# Side-chain edits in a minibinder against a tetratricopeptide repeat protein

The site on this gammaproteobacterial tetratricopeptide repeat protein posed a problem of mixed chemistry. Its helices carry aromatic and aliphatic side chains among charged ones, so a binder must cover nonpolar surface without leaving buried polar groups unpaired.

Target sequence: MQNWERLTRQANRAYSSHAFSDAVDLNRQALAQAEMSFDDDFHRDAESAVAAAAVSFLNIAESYTALGDFVSANTQYESAMNFLQTIITRTDVDDEQHNLIMRTATHIRFEWELFTQSHSKNITAQSKILMQALSSAVSSSKAAIHH

Starting 94-residue minibinder: MTEEEARAELRRIALEFMKLGREGWRRFLNSPDEGPEGDIMKKAKALFRFMGNPQDPESIRRELDDIAEALRILDVEDDPEGKEILARIRRMKA

Backbone model:
């Protein structure tokens, strides 16, 4: 987590200085760190592992948005949802970890919806499908998917 | 206030929290005198305190308390927007 923290601080300083391409690169490095250590970190502290990855995805999306690259920004929201969906299908996820993933997905979906309200012309059919992933109030657990 | 109205107000508060929390996040990371190791992770976790869809009044109250604590962790509770969110929370709990 120290490398993730260092890279994230550097990325945000780049963003605040309007060096948005540098912010994309540094946040991608932060995401790579969060992903590389994810299995060990999630086992040890699931909330921290998920937050590190999720924040990195959102920071990349925001940096692309600042560049006016709305297609790449939208891809980052898609990637974040795919990442969470992959985690939630793991057989070793307990109920508390499941709820954590669902909360994080809910937050990412709200951020994504705010993005689409400002940039809706760049939203694909695949994006709309992924936006509904992990979203159902009735899909809170095991058997209620599509249902 | 009905339970349906309370859930709708909670969702509006949570939306405003997410916007303000991102601003607090950036201000924290731009500080030249960074906090100790672990402070950035504590703040990152606070960004995701929105709980989804609580149904009963006790669960709604817990979500409101969690949002209020997250505003404090993100150092935005004294911002004008943070004070407004806290005032809305207080009105719902009255």
């Amino acid at each position: 987590m120290q490398n993730w923290e260092r890279l994230t601080r550097q990325a945000n300083r780049a963003y605040s200085s309007h060096a948005f391409s540098d912010a994309v690169d540094l946040n991608r490095q932060a995401l790579a760190q969060a992903e590389m250590s994810f299995d060990d970190d999630f086992h040890r502290d699931a909330e921290s592992a998920v937050a590190a990855a999720a924040v990195s995805f959102l920071n990349i999306a925001e940096s692309y948005t600042a560049l006016g690259d709305f297609v790449s920004a939208n891809t980052q929201y898609e990637s974040a949802m795919n990442f969470l969906q992959t985690i939630i299908t793991r057989t070793d996820v307990d109920d508390e970890q499941h709820n954590l993933i669902m909360r994080t997905a809910t937050h990412i979906r709200f951020e994504w919806e705010l993005f689409t309200q400002s940039h809706s012309k760049n939203i694909t059919a695949q994006s709309k499908i992924l936006m509904q992933a992990l979203s159902s109030a009735v899909s809170s657990s095991k058997a209620a998917i599509h249902h | 206030m009905t339970e349906e109205e309370a859930r709708a107000e909670l969702r509006r508060i949570a939306l405003e929290f997410m916007k303000l929390g991102r601003e607090g996040w950036r201000r924290f990371l731009n500080s030249p005198d960074e906090g100790p190791e672990g402070d950035i992770m504590k703040k990152a976790k606070a960004l995701f305190r929105f709980m989804g869809n609580p149904q009963d009044p006790e669960s709604i109250r817990r979500e409101l308390d969690d949002i209020a604590e997250a505003l404090r962790i993100l150092d935005v509770e004294d911002d004008p927007e943070g004070k407004e969110i806290l005032a809305r929370i207080r009105r719902m709990k009255a």

All structures and binding effects described here were computed, and none was measured. In the starting model, binder helix 1 ran from target F110 and L114 past target E62 to target N12. Helix 2 lay against target W4 and S48, and the following loop set binder F48 among target A51, V55 and H107. Each mutant was made from, and compared with, the best design so far, called the working design.

(1) The predicted outcome of M18S for engagement of the target was essentially no change. M18, in binder helix 1, had rested on target H107 and F110, whereas serine only grazed these rings and target E111. New contacts elsewhere, including binder R11 against target F110, may have offset the lost packing. The edit was not retained.

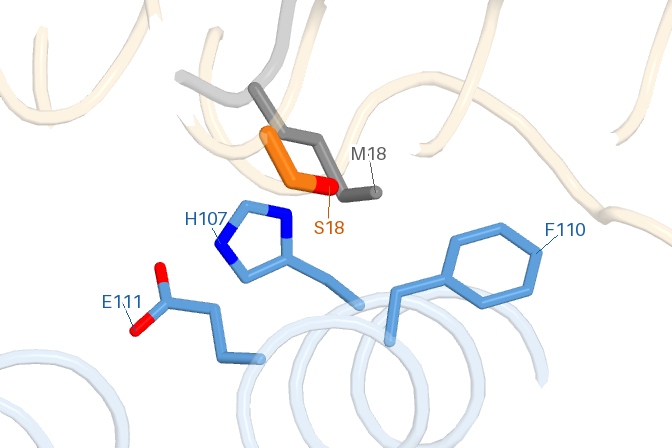
M18S beside target H107, F110 and E111, with the old side chain in gray, the new one in orange and target residues in blue. Dashes in these pictures mark polar contacts in a single prediction; the discussion ignores those that don't recur across predictions.

(2) K19N made the binder engage the target about as well as before in the prediction. This helix 1 lysine had lain against target L114, and the shorter asparagine met target F110 instead. One contact with the nonpolar patch apparently substituted for another, and K19 was kept.

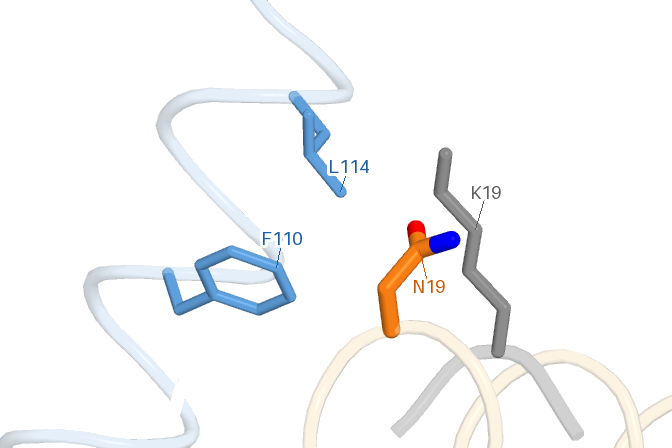
K19N with target F110 and L114.

(3) With G35P, predicted binding improved relative to the working design. Glycine, in the loop between binder helices 1 and 2, had scarcely reached target R9, but proline packed against it. The backbones of binder I40 and M41 gained hydrogen bonds to target E5, and binder K45 gained one to target S48, although binder E34 lost its salt bridge to target R13. Proline restricts backbone motion and may have settled the loop and the start of helix 2. This mutant became the working design.

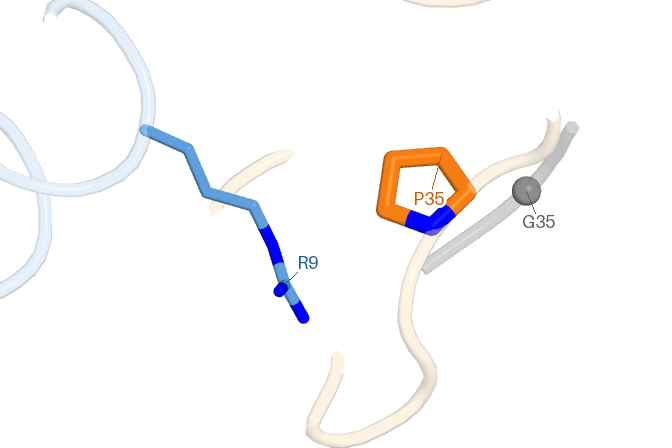
G35P with target R9.

(4) Introducing E34W into the same loop kept the predicted affinity about level. Glutamate had leaned on target R9, and tryptophan spanned both target R6 and R9, while binder F48 lost its backbone hydrogen bond to target R103. Aromatic rings often pair well with arginine, but the wider contact brought no evident net benefit, and E34 stayed.

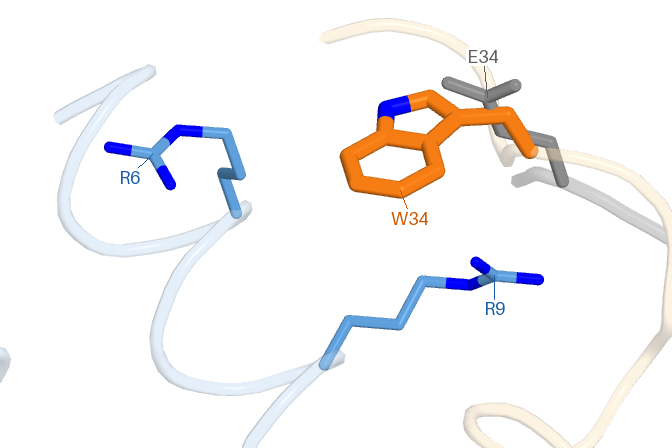
E34W with target R6 and R9.

(5) Together, D33N, E37S and G38Y were expected to weaken binding greatly. In this binder loop, D33 and G38 had made backbone hydrogen bonds to target R9 and E5, respectively, and E37 had hydrogen-bonded to target Q2. Afterwards N33 and Y38 held no stable contact, and S37 only brushed target R9. The binder shifted, and its R22 lost the salt bridge to target E62. Tyrosine may have been too bulky for the close approach that glycine allowed, but no edit was tested alone. All three were discarded.

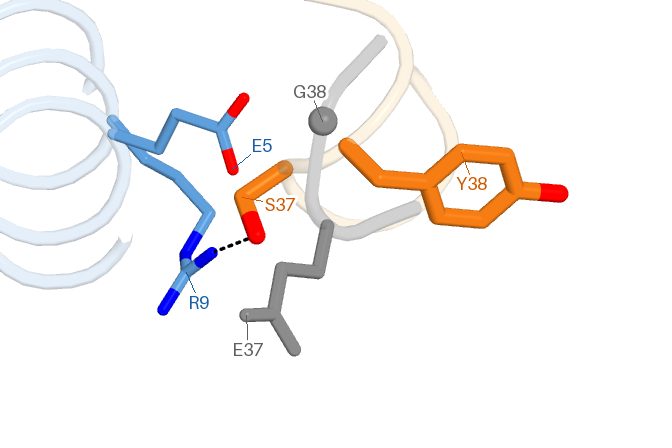
E37S and G38Y with target E5 and R9, the old binder superimposed on the new pose.

(6) Taken alone, N53I gave a mutant predicted to bind about as tightly as the working design. The asparagine, in the loop after binder helix 2, had skimmed target S139, and isoleucine made similarly faint contact with target S136 and V138. Binder R11 gained packing against target F110, but the isoleucine itself probably buried too little surface to matter. The edit was set aside.

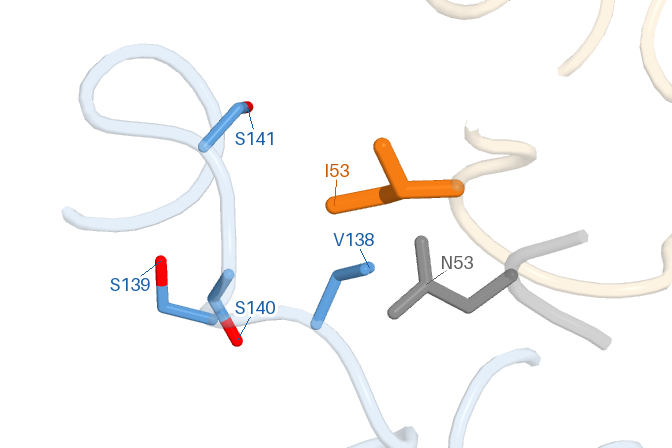
N53I with target V138, S139, S140 and S141.

(7) The computed outcome of R26K was no appreciable change in binding. This helix 1 arginine had packed against target Y15 and formed a salt bridge with target E62. Lysine kept only the salt bridge, while binder R22 gained one with target E111. Either cation seemed an adequate partner for the target glutamate, and R26 remained.

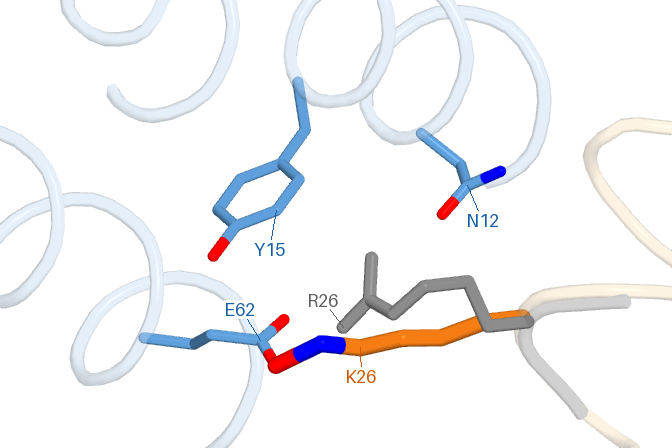
R26K with target N12, Y15 and E62.

(8) R26Y, M41V and A44K made predicted binding far worse. Binder R26 had engaged target Y15 and E62. In helix 2, M41 had nestled among target M1, W4, S48 and A52, and A44 had sat just within reach of target W4, A51 and V55. The mutant could not be placed reliably on the target, so no new contacts were available to explain the loss. A long, charged lysine in the alanine's nonpolar surroundings was one plausible cause, although the other edits could have contributed. None was carried forward.

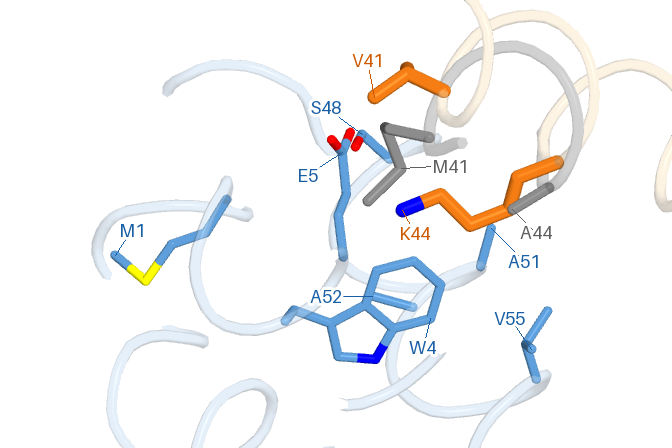
M41V and A44K with target M1, W4, E5, S48, A51, A52 and V55.

(9) With G52Y, modelled binding stayed close to that of the working design. Glycine, in the loop after binder helix 2, had made no lasting contact, and tyrosine only glanced off target N99 and A137. Binder F48 also lost its backbone hydrogen bond to target R103. The ring apparently found room but no pocket, and the edit was dropped.

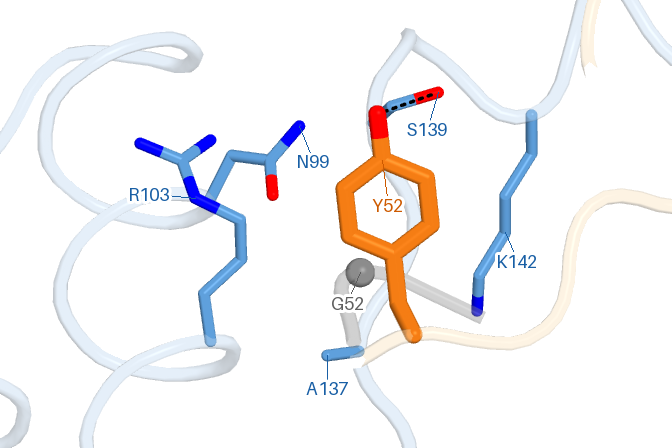
G52Y with target N99, R103, A137, S139 and K142.

(10) Introducing M18V into binder helix 1 raised the predicted affinity. Valine preserved methionine's packing against target H107 and F110 and added target E111. Binder R11 and A14 closed onto target F110, and R11 formed a salt bridge with target E113, while binder K45 lost packing against target S48. A compact, branched side chain may have let the helix sit closer while still filling space that serine had not. The edit joined G35P in the working design.

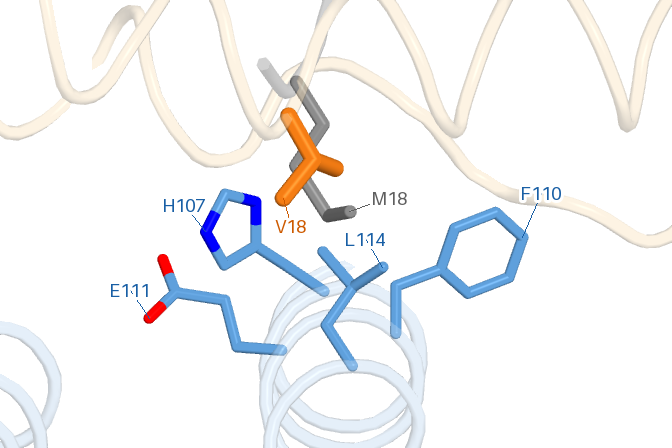
M18V with target H107, F110, E111 and L114.

(11) The combination of R26H, M41L and L47P was expected to strengthen binding. In helix 1, histidine replaced arginine's salt bridge with hydrogen bonds to target N12 and E62, and it lay against target Y15 and E62. In helix 2, leucine retained methionine's contacts except that with target A52. In the following loop, proline packed against target H107, to which leucine had made a backbone hydrogen bond. Binder L15, V18 and A44 gained contacts with target E113, L114 and W4, respectively, while binder F48 and M51 lost some packing. The gain could not be assigned to a single edit, and all three entered the working design.

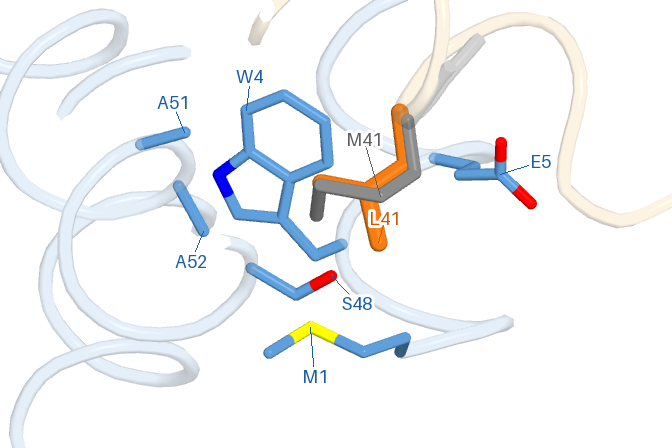
M41L with target M1, W4, E5, S48, A51 and A52.

(12) Taken together, S31A, D33L and G38A gave a mutant predicted to bind far less tightly than the working design. All three binder loop residues had made backbone hydrogen bonds, S31 and D33 to target R9 and G38 to target E5. No dependable bound arrangement emerged for the mutant. Serine and aspartate often stabilize turns, and glycine permits unusual backbone angles, so the replacements may have distorted the loop that presented these bonds. Their separate effects were unresolved, and the set was rejected.

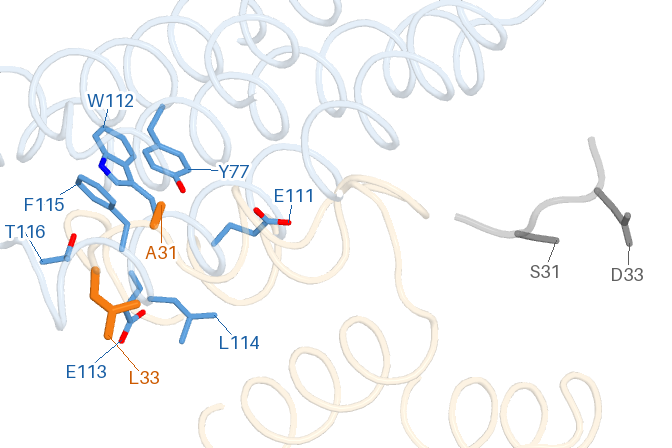
D33L and S31A, with the mutant overlaid on the earlier design's pose and target Y77 and E111 through T116 drawn.

(13) The predicted outcome of the reversion P47L was little or no change in engagement. Leucine gave up proline's packing against target H107 and restored the backbone hydrogen bond to it. The contacts that binder L15, V18 and A44 had gained in mutant 11 disappeared, while others formed, including binder A44 against target V55 and a backbone hydrogen bond from binder P32 to target R9. These exchanges appeared to balance, and P47 was kept.

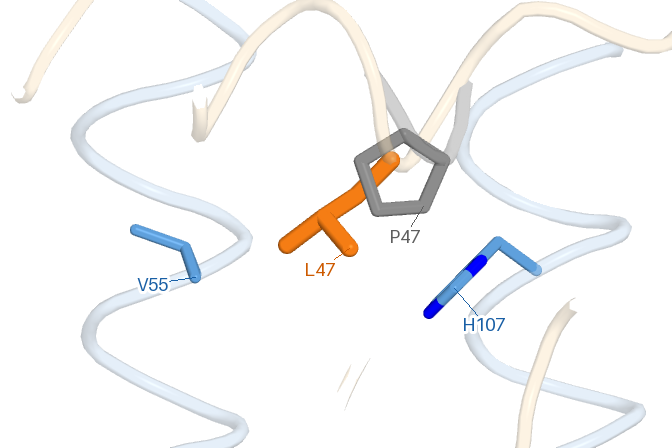
P47L with target V55 and H107.

(14) E34D left the binder with about the same computed affinity. The loop glutamate had only marginal contact with target R9 in the working design, whereas aspartate formed a salt bridge with it. Such a pair may gain little over the hydration of its separate charges. As with tryptophan, added contact at this position did not help, and E34 stayed.

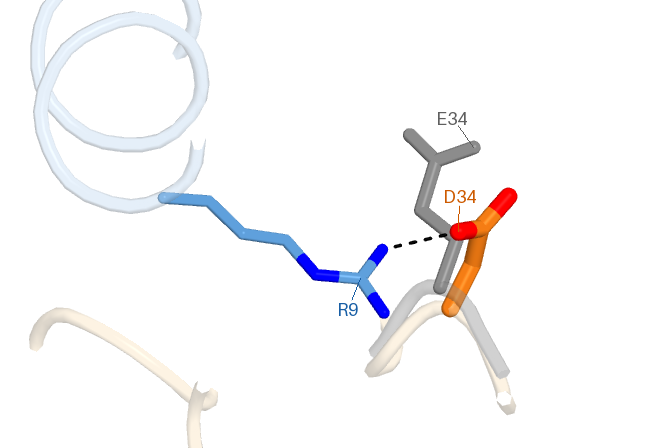
E34D with target R9.

(15) With the reversion L41M, predicted binding persisted largely unchanged. Both helix 2 residues packed against target M1, W4 and S48 and made a backbone hydrogen bond to target E5. Methionine also reached target A52, but binder I40 lost its packing against target W4, as did binder K45 against target A51. Either hydrophobic side chain seemed to fill the space adequately, and L41 remained. The two neutral reversions hinted that R26H had mattered in mutant 11, but it was never tested alone, and a joint effect remained possible.

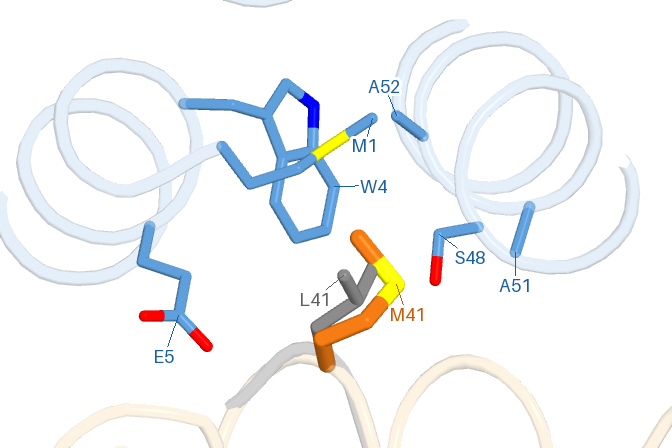
L41M with target M1, W4, E5, S48, A51 and A52.

The best design overall was mutant 11, which carried M18V, R26H, G35P, M41L and L47P. It was predicted to bind far better than the starting design, and its interface was modelled with confidence.

Final sequence: MTEEEARAELRRIALEFVKLGREGWHRFLNSPDEPPEGDILKKAKAPFRFMGNPQDPESIRRELDDIAEALRILDVEDDPEGKEILARIRRMKA

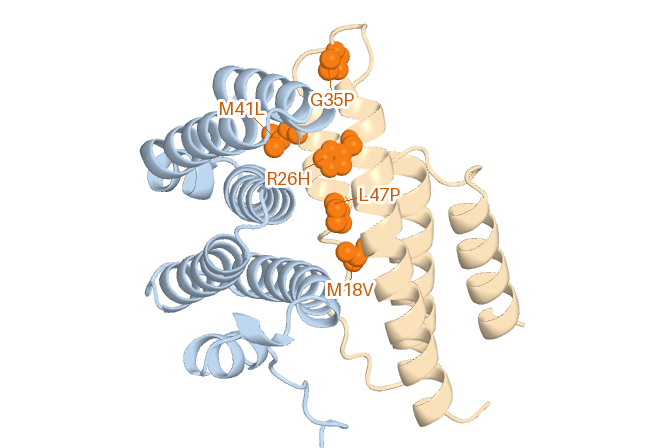
The whole final complex, with the target in pale blue, the binder in pale orange and side chains that differ from the start as orange spheres.

The predictions favored nonpolar cover for two regions of the target. Around target H107, F110 and L114, binder position 18 did best as a compact valine, supported by binder A14, L15, F48 and F50. Beside target W4, binder I40 and A44 accompanied either leucine or methionine at position 41. Polar partners completed the interface, with binder R11 meeting target E113, binder R22 meeting target E62 and E111, and binder H26 hydrogen-bonding to target N12 and E62.

In the binder loop facing target E5 and R9, the predictions favored proline at position 35 with S31, D33, E37 and G38 preserved. Binder positions 19, 34, 47, 52 and 53 tolerated the single edits tried without benefiting. The changes to avoid, on the evidence of combined edits only, were replacing that loop's hydrogen-bonding residues several at a time and placing a long, charged side chain at position 44 alongside valine at 41 and tyrosine at 26.